Client: The target is a UPF0033 domain-containing protein from Candidatus Glassbacteria, possibly just one domain of it: MPDKHFIDLVGTACPMNFVRIKIALDKLGPGASLEVRLDGRGAAEEVTRSLEDQGYRVSRIREEMGAAEITVVKY

The starting binder is a nanobody: QVQLQESGGGLVQAGGSLRLSCAASGNSISNWAVGWYRQAPGKEREFVAGIDGSDTVYADSVKGRFTISRDNAKNTVYLQMNSLKPEDTAVYYCAAGSLGLSRAYWGQGTQVTVSS

Backbone model:
Amino acid sequence: MPDKHFIDLVGTACPMNFVRIKIALDKLGPGASLEVRLDGRGAAEEVTRSLEDQGYRVSRIREEMGAAEITVVKY
Amino acid sequence: QVQLQESGGGLVQAGGSLRLSCAASGNSISNWAVGWYRQAPGKEREFVAGIDGSDTVYADSVKGRFTISRDNAKNTVYLQMNSLKPEDTAVYYCAAGSLGLSRAYWGQGTQVTVSS
């Protein structure tokens, strides 16, 4: 079973949150997923756009009080 | 406060090389994540390359042609751009930030123009 991967980037501003997500994704193999916690819906939408521009798929956006979570799949 | 200044842009023929610099002043950025972004006319700003600690990452479109590096003694991050293509034409921006800062800092940008 592949392990789930997670990075918490609450408190990390755009676009530096994207840089750290990209680094984390580069360390994973194809087909792996990374769950990412971000500073809210706005940050999640901006990061999602950047990730999709780079060829990743974002499969989920969930919102919690003060944060948003996305799941990124490396194809 | 931190200020970032890009330099090294210009006009270059396809196949040529340029080295961009992002010099920081006001505070050390040696422990900061740094990214290069670019924006072509009519397009949204896109990621080019990033560095955090010893880790480097690149957009697929520049992998193998561009190299990001940093010189902490000069408080400066570089983008070496080789095998330039007309599609690389854009304003190039550096951005920097550290964990726990509520904002990233951006430079003013430097124009790179690649003629065929």

Where do they meet?

Consultant: On the target, the site spans a loop running from Leu9 to Pro15 and the helix from Met16 to Lys27, along with Asp39, Arg49 and Gln54. The binder's framework places Tyr37 and Trp106 against target Pro15, and Phe47 against Phe18 and Lys22. Its CDR2 loop forms salt bridges from Asp52 to target Arg20 and from Asp55 to Lys27. Numbering is sequential along each chain, without an antibody scheme. All structures and binding effects here are predictions and may be mistaken.

Client: The first candidate changes binder Val57 to Leu. What happens?

Consultant: It is far inferior by the score. Val57, in CDR2, rests against Lys22, Ile23 and Asp26 of the target helix, while the leucine version cannot be placed reliably. Leucine is also hydrophobic but branches farther from the backbone, so its shape may not suit this spot.

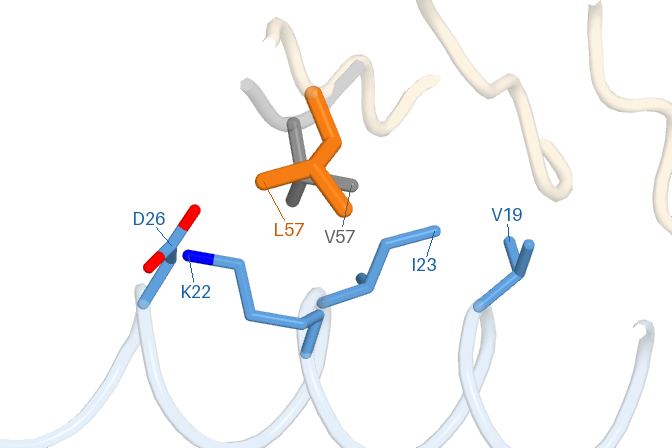
Val57 to Leu beside target Val19, Lys22, Ile23 and Asp26, with the old side chain gray, the new one orange and target residues blue. Only one of the repeated predictions is pictured each time, with dashes for its possible hydrogen bonds; the description keeps to bonds found in a majority of the models.

Client: What about Gly35 to His with Leu101 to Gln?

Consultant: A large predicted loss. In the parent, Gly35 of CDR1 grazes target Met16 and Val19, and Leu101 of CDR3 grazes Gly11 and Ala13. The candidate has no dependable pose. A histidine ring may crowd the space glycine leaves, though either mutation could be responsible.

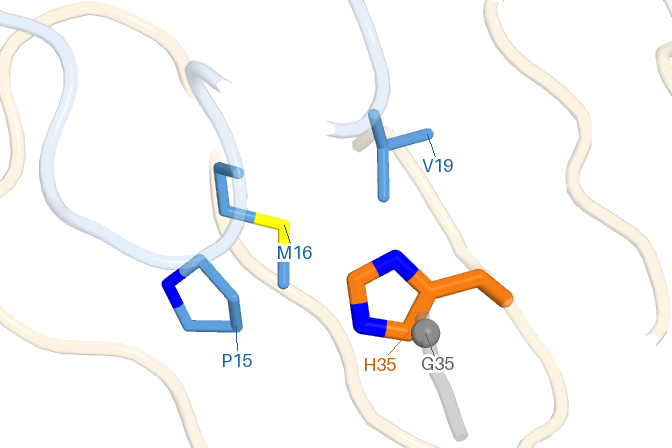
Gly35 to His near target Pro15, Met16 and Val19.

Client: And Val57 to Trp with Ser98 to Trp?

Consultant: This is expected to reduce affinity sharply. Bulky rings replace the valine against the helix and a CDR3 serine that only brushes target Arg20, and the docking becomes uncertain. Crowding at 57 would fit the leucine result, but Trp98 may contribute.

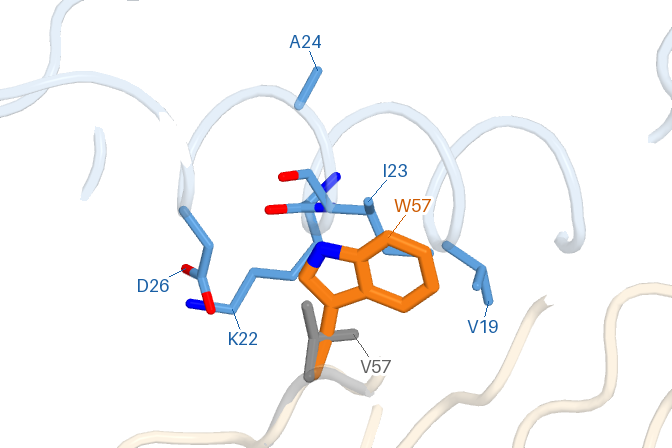
Val57 to Trp, overlaid on the parent's pose, with target Val19, Lys22, Ile23, Ala24 and Asp26.

Client: How does Gly97 to Leu with Ser102 to Asn fare?

Consultant: It is inferior by the score. These CDR3 residues lie lightly against target Met16 and Ala13, respectively. No trustworthy arrangement emerges after the change, so the contacts cannot explain the drop. The starting design remains the parent.

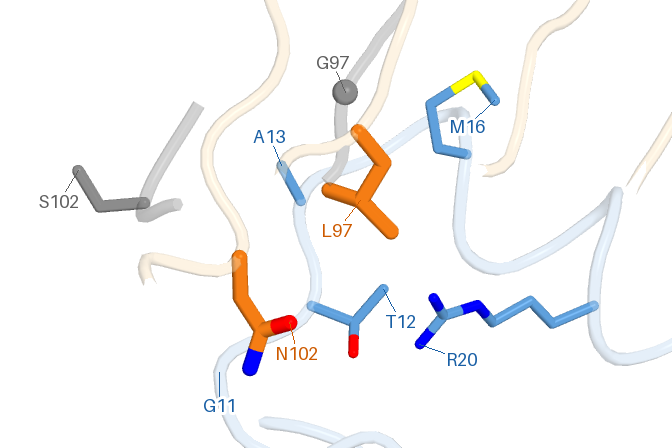
Gly97 to Leu and Ser102 to Asn near target Gly11, Thr12, Ala13, Met16 and Arg20.

Client: Suppose Asp52 goes to Ile and Ala96 to Pro?

Consultant: The predicted loss is large, and the pose is unresolved. Isoleucine cannot supply the charge that Asp52 pairs with target Arg20. Proline, replacing an alanine at the fringe of Met16, restricts the backbone at the base of CDR3. Either could be the cause.

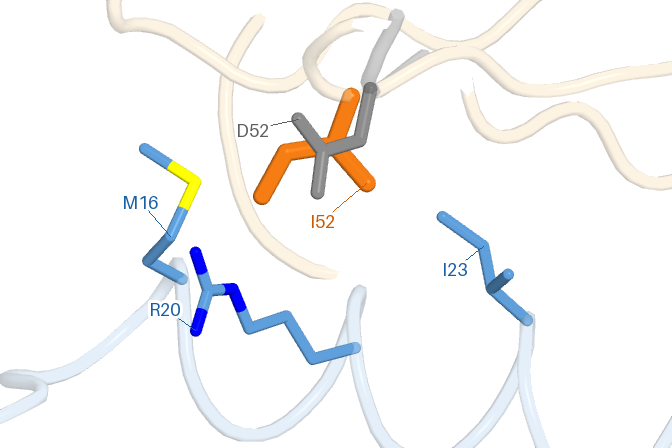
Asp52 to Ile near target Met16, Arg20 and Ile23.

Client: What does Ala33 to Ile do alone?

Consultant: It is expected to enhance affinity, and becomes the parent. Alanine in CDR1 hardly reaches target Met16 and Arg20, whereas isoleucine nestles against both and against Val19. The larger hydrophobic side chain probably fills a gap along the helix. In CDR3, Leu99 also gains contact with target Thr12, and Ala104 with Met16.

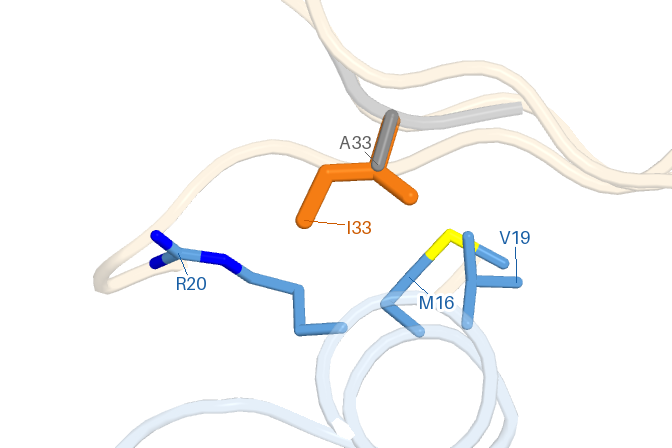
Ala33 to Ile beside target Met16, Val19 and Arg20.

Client: Next, Leu101 to Ser with Ser102 to Arg?

Consultant: A predicted gain, and both mutations carry forward. Glancing contacts give way to backbone-to-backbone hydrogen bonds, from Ser101 to target Gly11 and Ala13, and from Arg102 to Gly11. Arg102 also lies against Gly11 and forms a salt bridge with target Asp39. Nearby, binder Gly100 hydrogen-bonds through its backbone to Thr12, and Ala95 meets Pro15. CDR3 appears to settle along the target loop, though the credit belongs to the pair.

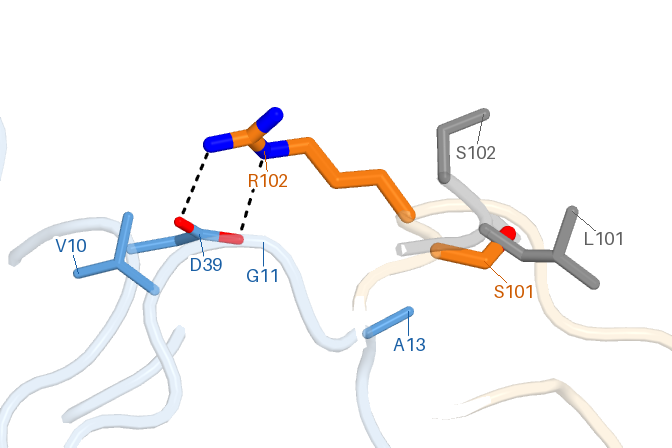
Leu101 to Ser and Ser102 to Arg with target Val10, Gly11, Ala13 and Asp39.

Client: What of Asp52 to Arg together with Gly100 to Ala?

Consultant: Affinity is expected to fall. Arg52 touches target Ile23 but puts a positive charge beside Arg20, where aspartate made a salt bridge. Ala100 loses glycine's bond to Thr12, Leu99 leaves that same residue, and Ser101 loses its backbone bonds. Charge repulsion and a disturbed CDR3 are both plausible causes.

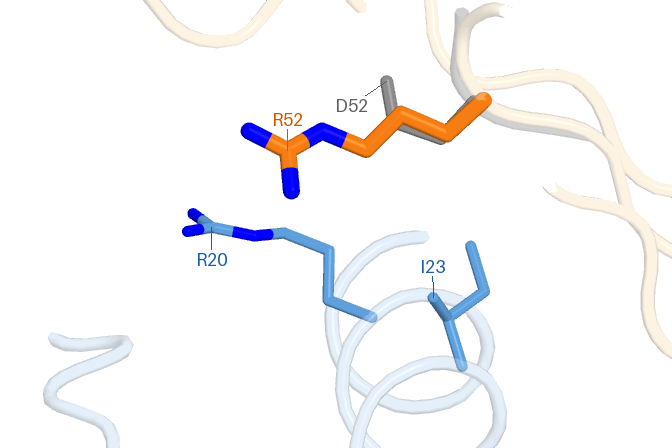
Asp52 to Arg near target Arg20 and Ile23.

Client: And Gly97 to Gln with Gly100 to Thr?

Consultant: By the score, it is far inferior. Gln97 reaches well beyond glycine, hydrogen-bonding to the backbone of target Gly11 and Ala13 and pressing against Thr12, Ala13 and Met16. But Thr100 holds no lasting contact, Leu99 leaves Thr12, Ala95 leaves Pro15, and Val57 leaves Asp26. The new contacts may come at the cost of shifting the whole binder.

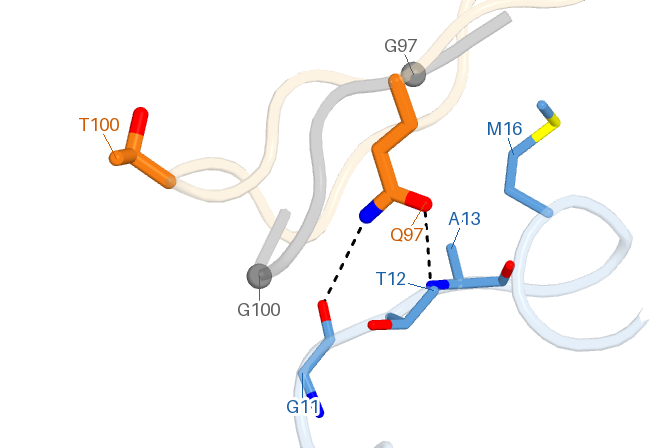
Gly97 to Gln and Gly100 to Thr with target Gly11, Thr12, Ala13 and Met16.

Client: What happens with Ser101 to Met?

Consultant: Predicted affinity is essentially unchanged, so the parent stays. Met101 keeps the backbone bond to target Ala13, although both it and Arg102 lose theirs to Gly11. This position works through its main chain, which may explain why it accepts a much longer side chain.

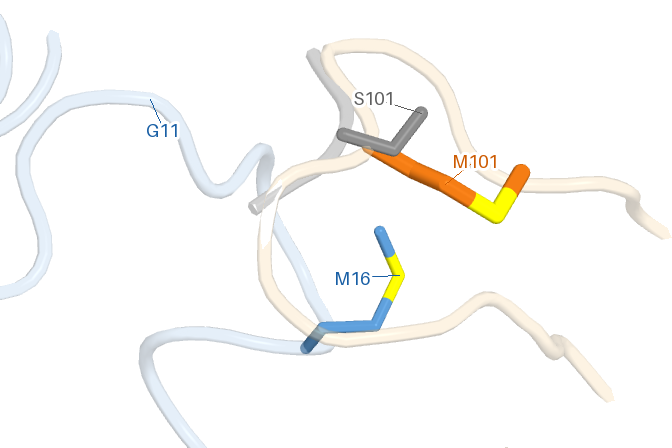
Ser101 to Met near target Gly11 and Met16.

Client: How about Val57 to Gln with Arg102 to Met?

Consultant: That brings a large predicted loss, with no reliable placement. A longer, polar residue replaces the valine against target Ile23, and methionine cannot form the salt bridge to Asp39. Both plausibly hurt, in unknown proportions.

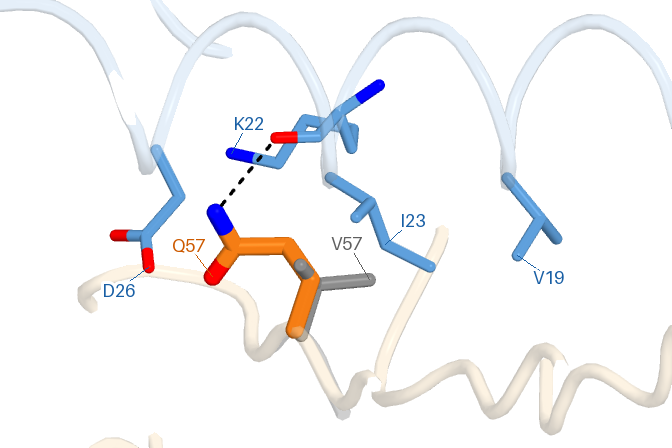
Val57 to Gln beside target Val19, Lys22, Ile23 and Asp26.

Client: Then Ile33 to Lys with Gly50 to Leu?

Consultant: A steep reduction in affinity is expected, and the binding geometry is uncertain. Lysine would bring a positive charge to the hydrophobic patch that Ile33 covers, next to target Arg20. In CDR2, Gly50 skims Val19, and leucine may lack room there. Their effects cannot be separated.

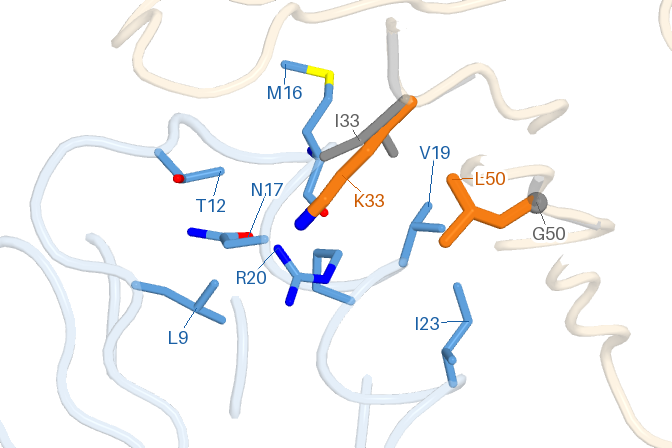
Ile33 to Lys and Gly50 to Leu, overlaid on the parent's pose, near target Met16, Val19, Arg20 and Ile23.

Client: What about Asp55 to Glu with Ser101 to His?

Consultant: It is level with the parent by the score and is not kept. Glu55 preserves aspartate's contact with target Ile23 and its salt bridge to Lys27, so either acid seems to serve. His101 retains the backbone bond to Gly11 but not Ala13. Arg102 loses its bond to Gly11 and Ala104 leaves Met16, at no evident net cost.

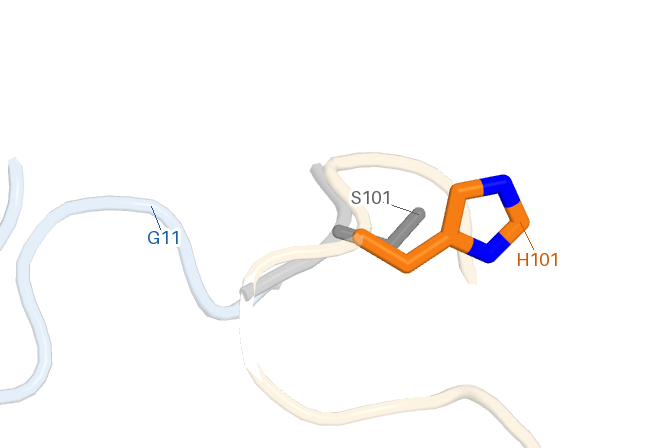
Ser101 to His beside target Gly11.

Client: And Ile33 to Leu with Val57 to Ile?

Consultant: Neither a gain nor a loss is predicted, and the parent stands. Leu33 covers the same target residues as isoleucine. Ile57 keeps valine's contacts and adds Val19, while Leu99 and Ala104 lose theirs with Thr12 and Met16. Unlike leucine, isoleucine shares valine's branching next to the backbone, which may be what position 57 needs.

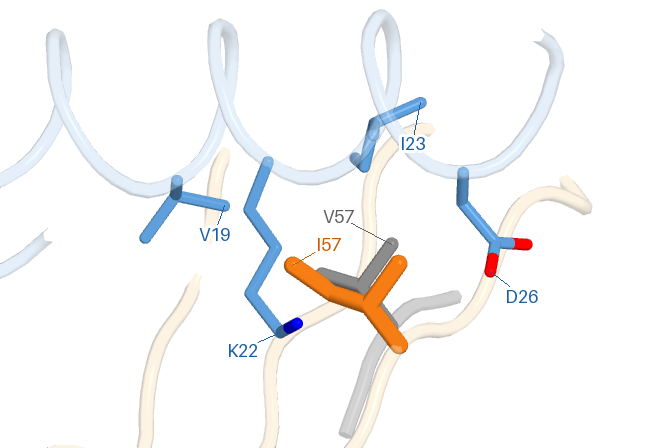
Val57 to Ile beside target Val19, Lys22, Ile23 and Asp26.

Client: What does Gly100 to Tyr give?

Consultant: Expected affinity stays about the same, so it is not adopted. Tyrosine only brushes target Gly11, and Leu99 takes over the backbone bond to Thr12, while Ser101 and Arg102 lose their bonds to Gly11. Glycine is apparently dispensable here, so the earlier losses with alanine and threonine may owe more to the accompanying mutations.

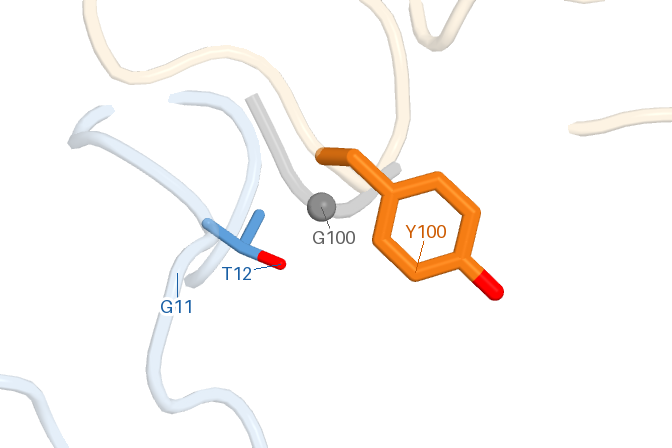
Gly100 to Tyr near target Gly11 and Thr12.

Client: How does Gly97 to Ile with Arg102 to Ile turn out?

Consultant: It is far inferior by the score. Ile97 sits against target Ala13 and Met16. Ile102 still touches Gly11 but lacks the backbone bond and the salt bridge to Asp39. Val57, Ala95 and Leu99 lose the same contacts as in the Gln97 candidate, suggesting that bulk at 97 displaces the binder, although losing arginine may matter too.

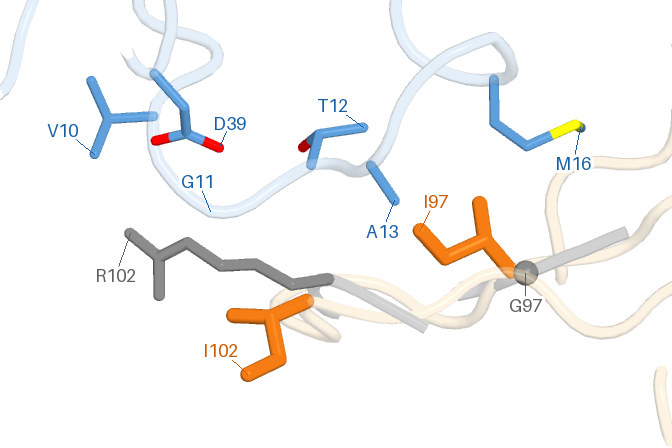
Gly97 to Ile and Arg102 to Ile with target Gly11, Ala13, Met16 and Asp39.

Client: What about Ile33 to Leu with Ser98 to Glu?

Consultant: This is superior by the score, and both mutations are kept. Leu33 again covers target Met16, Val19 and Arg20. Glu98 grazes Thr12, where serine had no stable contact, while Leu99 leaves Thr12 and Ala104 leaves Met16. These contacts do not explain the gain. The acid may complement the positively charged helix, but it forms no salt bridge and is never tried alone.

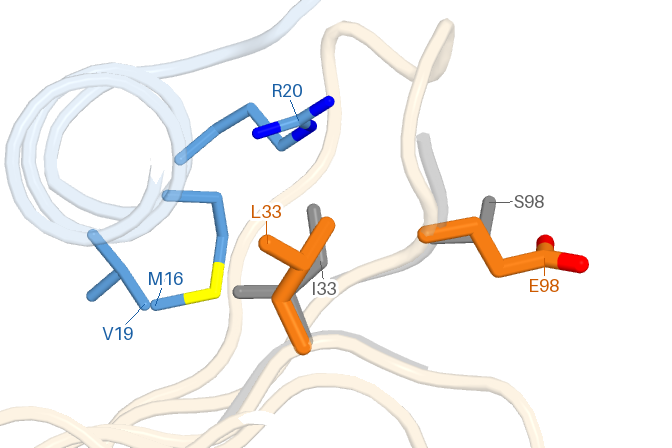
Ile33 to Leu and Ser98 to Glu with target Met16, Val19 and Arg20.

Client: Which design is best overall?

Consultant: That last candidate, which is far superior to the start by the score and has a confidently predicted interface. It carries Ala33 to Leu, Ser98 to Glu, Leu101 to Ser and Ser102 to Arg: QVQLQESGGGLVQAGGSLRLSCAASGNSISNWLVGWYRQAPGKEREFVAGIDGSDTVYADSVKGRFTISRDNAKNTVYLQMNSLKPEDTAVYYCAAGELGSRRAYWGQGTQVTVSS

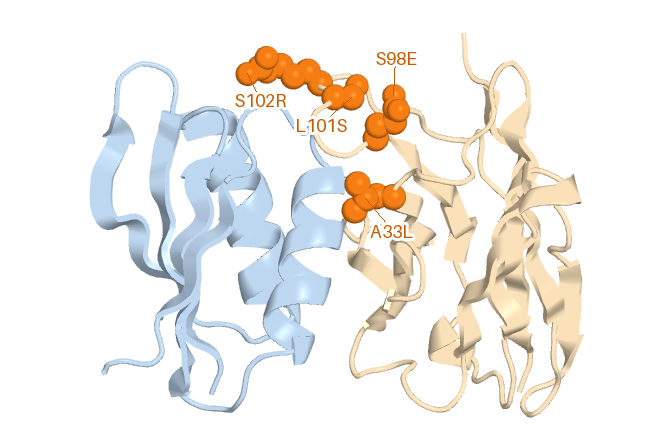
The final complex, with the target pale blue, the binder pale orange and side chains that differ from the start as orange spheres.

Client: What does this target want from a binder?

Consultant: Along the target helix, the predictions favor leucine or isoleucine at binder position 33 over Met16, Val19 and Arg20, valine or isoleucine at 57 against Ile23, and an acid at 55 facing Lys27. Along the target loop, they favor CDR3 backbone hydrogen bonds to Gly11, Thr12 and Ala13, with Arg102 reaching Asp39. Positions 100 and 101 accept some larger side chains, and Glu98 helps at least in combination with Leu33. Framework Tyr37, Phe47 and Trp106 remain against Pro15, Phe18 and Lys22, though no candidate varies them.

The predictions disfavor leucine at 57. With less certainty, because the evidence comes from paired mutations, they also disfavor enlarging Gly35, Gly50 or Gly97, proline at 96, positive charge near target Arg20, and replacing Arg102 or Asp52. In the final model, however, Asp52 rests against Ile23 without its salt bridge, and Leu99 lies against Arg20.